The starting design is an 81-residue minibinder that sits with its third helix against a glutaredoxin family protein from Gammaproteobacteria. Nothing here is measured: every structure and every effect on binding is a prediction.

Target sequence: MLRVYGIKNCDTVKKSLKWLDKNEVAYEFIDVRQQPLQKETVSGWLQKLPAESLLNKRSTSWRNLSDEQKSVVDANAIAELVAEQPTLFKRPLVESGQAVHCGFNEKLWSERYL

Starting design: QNILDDLGNRDLTIYEFLRILRRNGLDVSKKQLYEIIDDHGFDESDIYFDENIKDPDTGSGAIVIRSKAFKRLVERVIASQ

On that helix, Tyr34 and Asp38 meet the target around Thr60, while Asp39 and His40 lie along the target's stretch from Ile7 to Asp11. Binder strand residues Phe49 and Ile63 rest on target Arg63 and Thr60, respectively. Salt bridges join binder Glu44 to target Arg58, and binder Arg72 and Arg76 to target Asp11. Each variant is made from, and compared with, the best binder so far, called the template.

The first variant combines D38K and I63V. Binder Asp38 nestles against target Ser59, Thr60 and Thr87, hydrogen bonding to the Thr60 side chain and the backbone of Thr60 and Ser61; binder Ile63 also touches Thr60. The variant is a far poorer predicted binder, with no reliable placement on the target. Aspartate probably caps the exposed backbone NH groups at the start of a target helix, which lysine cannot do, though I63V may share the blame.

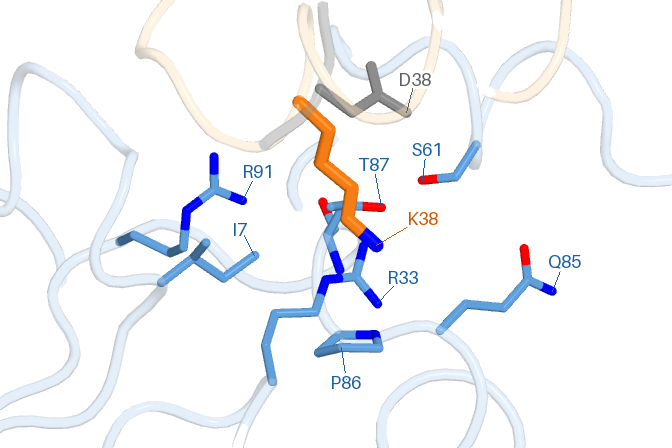
D38K overlaid on the template's pose near target Ser61, Thr87 and Arg91, with the old side chain gray, the new one orange and target residues blue. The close-ups each come from a single predicted structure, whose polar contacts are dashed; only those that persist from model to model count as bonds in the text.

S60K and G61A alter a loop and the start of the second strand, where neither old residue keeps a contact with the target. The pair is predicted to strengthen binding and enters the template. Binder Lys60 hydrogen bonds to the backbone of target Arg63 and Leu65, and Ala61 grazes Arg63. These gains apparently outweigh the nearby positive charge of target Lys70 and the loss of binder Glu44's packing against Arg58.

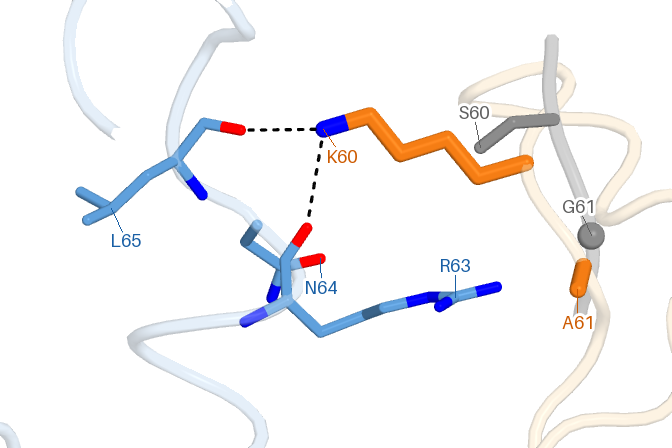
S60K and G61A beside target Arg63, Asn64 and Leu65.

D38H comes with H40E. Binder Asp38 holds target Thr60 and Ser61, while His40 lies against target Asn9 and bonds to the backbone of Asn9 and Asp11. This variant underperforms badly in silico, and its position on the target is uncertain. Histidine may be too bulky for the aspartate's site, and glutamate may be repelled by target Asp11.

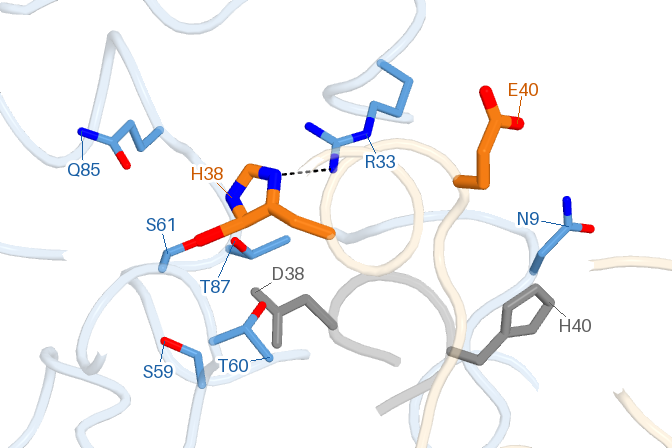
D38H and H40E with target Asn9, Thr60 and Ser61.

Y34F and F49W change the aromatic rings resting on target Thr60 and Arg63, respectively. Predicted binding is about the same, so the template stays. Binder Phe34 still meets Thr60, and Trp49 spans both Thr60 and Arg63. The tyrosine hydroxyl seems dispensable, unless the two edits offset each other.

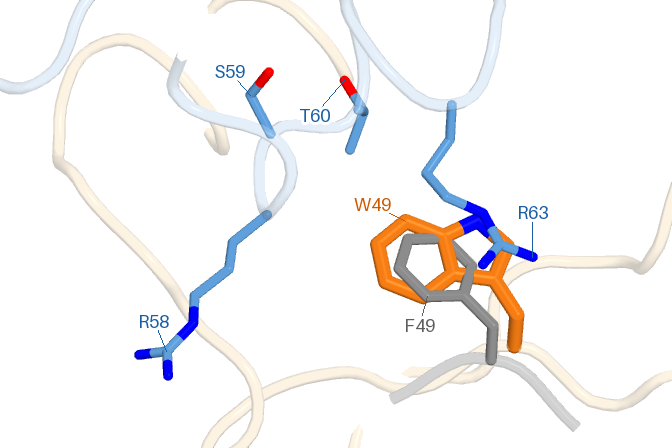
F49W near target Thr60 and Arg63.

E44W and R72H replace the binder's salt-bridge partners for target Arg58 and Asp11, one in a loop and one on the fourth helix. The result is expected to be a weaker binder. Trp44 only brushes Arg58, and His72 has no lasting contact, suggesting that these target charges are better met by opposite charges than by rings.

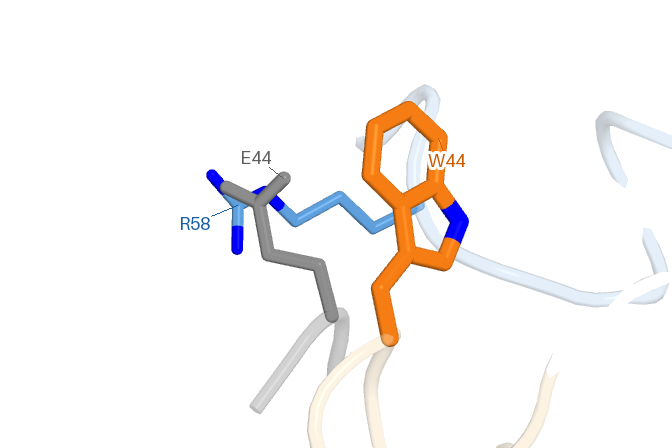
E44W beside target Arg58.

F49W returns, now with I63L. In the template, Phe49 lies on target Arg63 and Ile63 on target Thr60. This variant outperforms the template in silico, and both edits are carried forward. Trp49 again covers Thr60 and Arg63, while binder Leu63 has no persistent contact and binder Lys60 loses its bond to Arg63. The broader ring may help, but it made the same contacts alongside Y34F without a gain, so contacts alone do not explain the result.

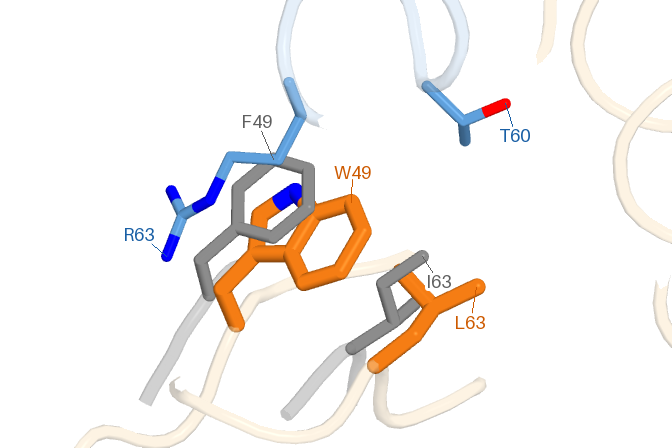
F49W and I63L with target Thr60 and Arg63.

D38G is paired with G41A. Binder Asp38 supplies the hydrogen bonds around target Thr60, and loop residue Gly41 lightly touches target Cys10 and Arg91. Together the edits are predicted to weaken binding greatly, and no dependable complex emerges. Glycine has no side chain to cap the target helix, and alanine might also strain the binder's turn.

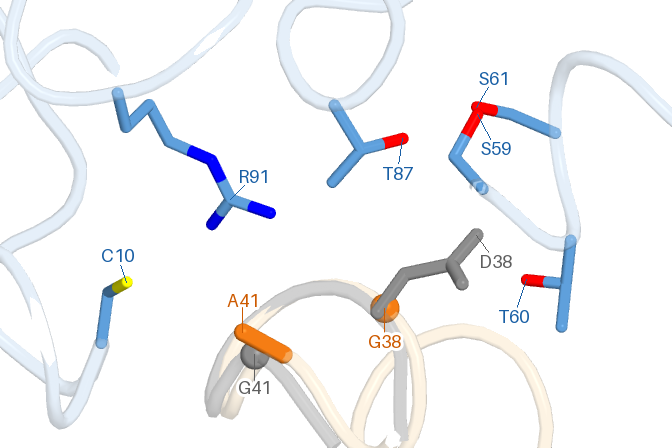
D38G and G41A near target Cys10, Thr60, Ser61 and Arg91.

Y34S and W49H shrink two binder rings that lean on target Thr60, with Trp49 also covering Arg63. The variant is a much poorer predicted binder. Ser34 falls out of contact, and His49 leaves Thr60, although it touches and hydrogen bonds to Arg63. Uncovering Thr60 from both positions is a plausible cause.

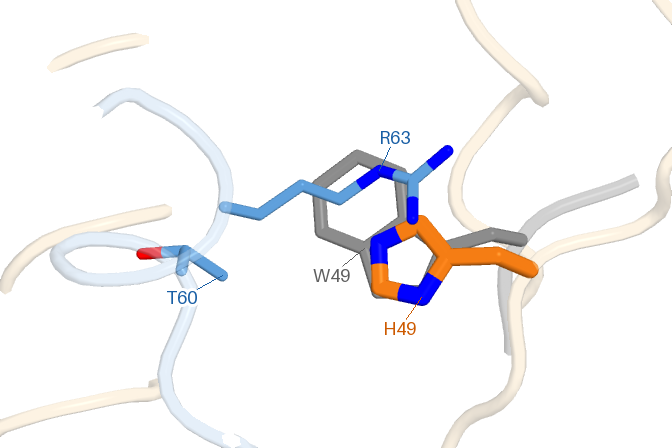
W49H beside target Thr60 and Arg63.

Y34E and E35Q change neighbors on the third helix, where Tyr34 rests on target Thr60 and Glu35 has no regular partner on the target. This is a better predicted binder and becomes the template. Binder Glu34 keeps the Thr60 contact and adds a hydrogen bond to target Asn64, while Gln35 just reaches target Arg33. Glutamate seems long enough to cover the threonine while offering a polar tip, though either edit could supply the gain.

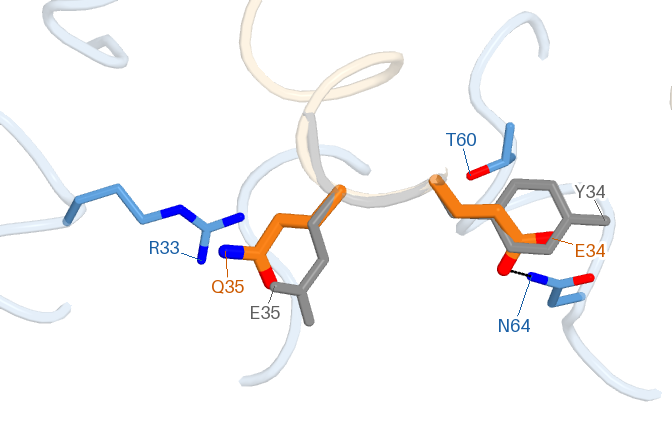
Y34E and E35Q with target Arg33, Thr60 and Asn64.

Next come D39W and R72H. Binder Asp39 touches target Ile7, forms a salt bridge with Arg33, and bonds through its own backbone to Cys10 and Arg91; binder Arg72 pairs with target Asp11. The variant is expected to be a far weaker binder and cannot be placed with confidence. It gives up the charges behind both pairings, and tryptophan may crowd the close approach of the backbones.

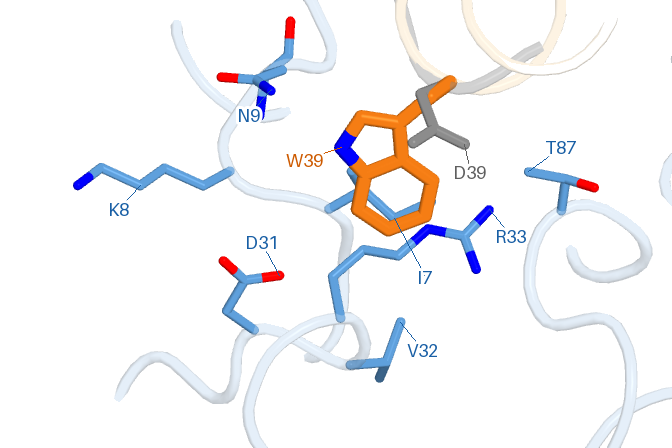
D39W overlaid on the template's pose near target Ile7, Asn9 and Arg33.

E44D shortens the binder's acid paired with target Arg58, and I47H replaces a first-strand residue that skims target Thr60. Predicted binding is essentially unchanged, and neither edit is kept. Asp44 retains the salt bridge and lies against Arg58, which His47 also grazes. Charge appears to matter more than length at position 44.

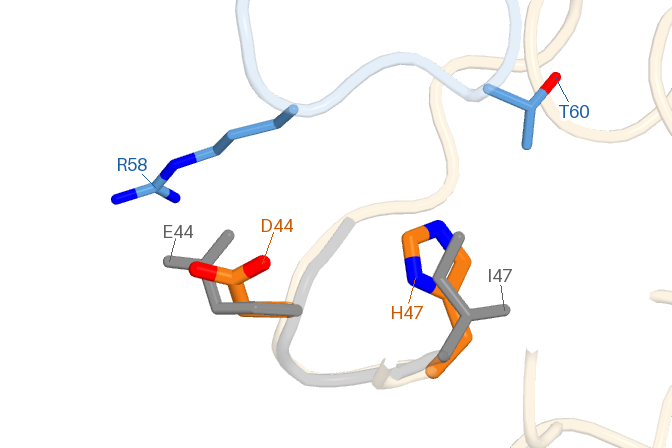
E44D and I47H beside target Arg58 and Thr60.

D39Y and W49D replace the binder's partner for target Arg33 and its ring over target Thr60 and Arg63. The variant underperforms by a wide margin in silico. Tyr39 lies against target Ile7, Arg33 and Thr87 but lacks the salt bridge and backbone hydrogen bonds. Asp49 pairs with Arg63 but leaves Thr60, and binder Arg76 comes near the like charge of target Lys14. The new contacts, including some from binder Glu34 and Leu63, apparently cannot repay these costs.

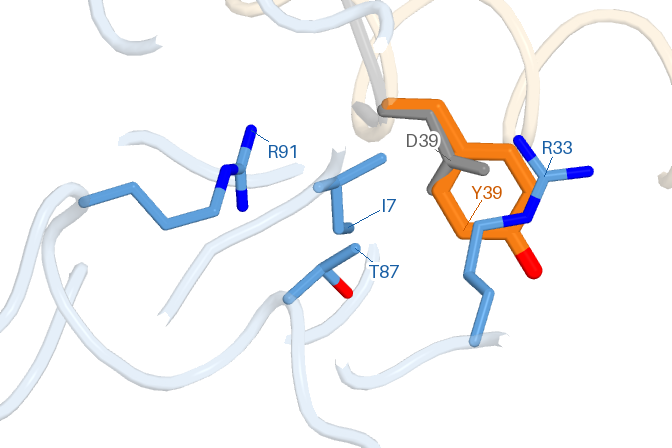
D39Y among target Ile7, Arg33, Thr87 and Arg91.

I37Y and D38Y put two tyrosines on the third helix, where Ile37 brushes target Thr60 and Asp38 now bonds to both side chain and backbone of target Thr60 and Ser61. The pair is predicted to weaken binding sharply, leaving no trustworthy arrangement of the two proteins. A site that suits a small carboxylate probably cannot accept such large rings.

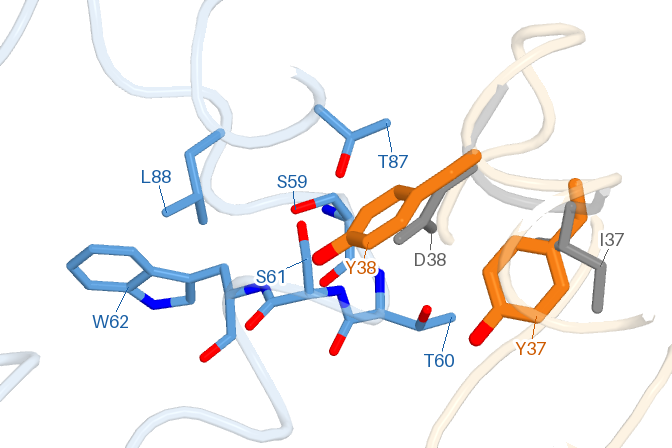
I37Y and D38Y overlaid on the template's pose near target Ser59, Thr60, Ser61 and Thr87.

E34Y restores the original tyrosine where binder Glu34 meets target Thr60 and Asn64, and D39R reverses the charge facing target Arg33. This is a far poorer predicted binder, without a well-defined docking position. Since earlier templates accommodate Tyr34, repulsion between binder Arg39 and target Arg33 is the likelier main cause.

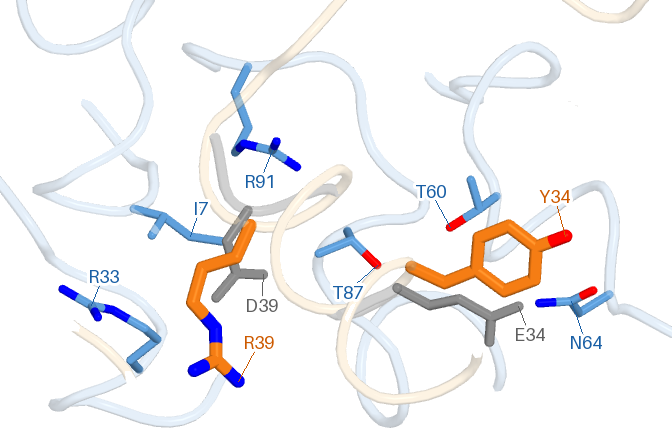
E34Y and D39R with target Arg33, Thr60, Asn64 and Arg91.

E34D shortens the side chain reaching target Asn64, while D38L puts a hydrocarbon where binder Asp38 bonds to target Thr60 and Ser61. The variant is expected to be a much weaker binder, and its contacts cannot be reliably assigned. Leucine branches like aspartate but its side chain accepts no hydrogen bonds, suggesting that shape alone is insufficient here. The shorter Asp34 may also contribute.

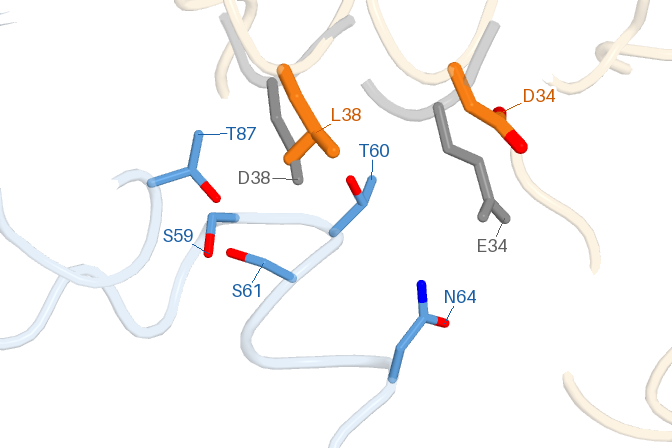
E34D and D38L near target Thr60, Ser61 and Asn64.

G41Y and E51D alter two binder loops: Gly41 lightly touches target Cys10 and Arg91, and Glu51 forms a salt bridge with target Arg63. The variant underperforms in silico. Tyr41 presses against target Cys10, Thr12 and Arg91 and bonds to the Arg91 backbone, but binder Asp39 and His40 lose their backbone bonds to Cys10 and Asp11. The ring may wedge the chains apart, while Asp51, now out of contact, seems too short to reach Arg63.

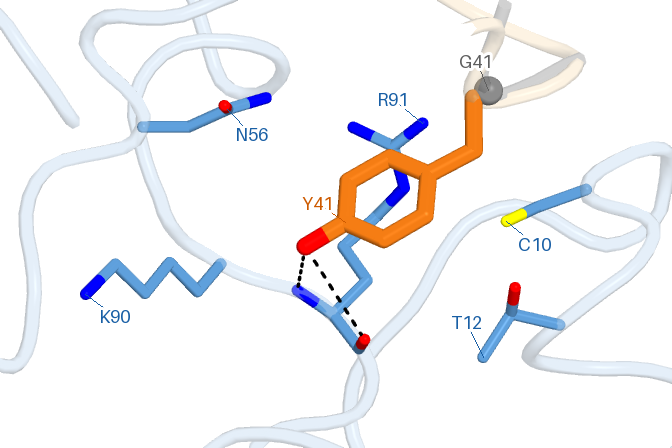
G41Y beside target Cys10, Thr12 and Arg91.

The best design carries Y34E, E35Q, F49W, S60K, G61A and I63L. It is a far better predicted binder than the start, with a confidently modelled interface.

Final design: QNILDDLGNRDLTIYEFLRILRRNGLDVSKKQLEQIIDDHGFDESDIYWDENIKDPDTGKAALVIRSKAFKRLVERVIASQ

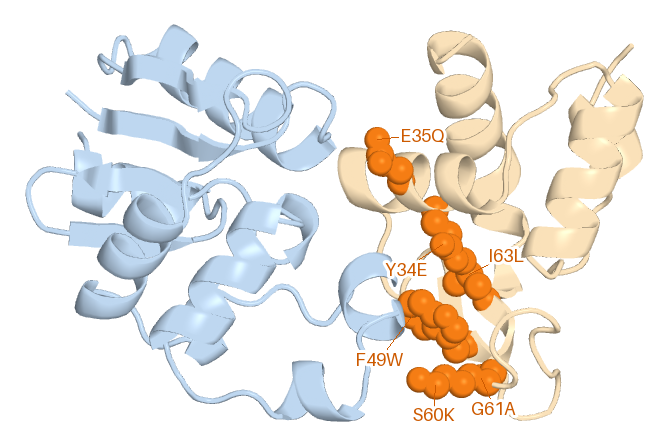
The final complex, with the target pale blue, the binder pale orange and side chains that differ from the start as orange spheres.

Because the edits come in pairs, preferences at single positions remain inferences. The predictions favor an interface centered on binder Asp38 and Asp39, the first capping the target helix at Thr60 and Ser61, the second pairing with target Arg33. Keeping His40 and a small Gly41 appears to let the binder's backbone bond to target Cys10 and Asp11.

Around this core, they favor covering target Thr60, with binder Glu34 also reaching Asn64 and Trp49, accompanied by Leu63, also lying on Arg63. Binder Lys60, introduced with Ala61, offers a long hydrogen-bond donor, although its contacts are not among the final design's steady ones. The outer positions suit complementary charges: acids at binder 43 and 44 for target Arg58, glutamate at 51 for target Arg63, and arginines at 72 and 76 for target Asp11. The predictions disfavor replacing either central aspartate, adding bulk at 41, shrinking 34 and 49 together, or trading the outer salt bridges for rings.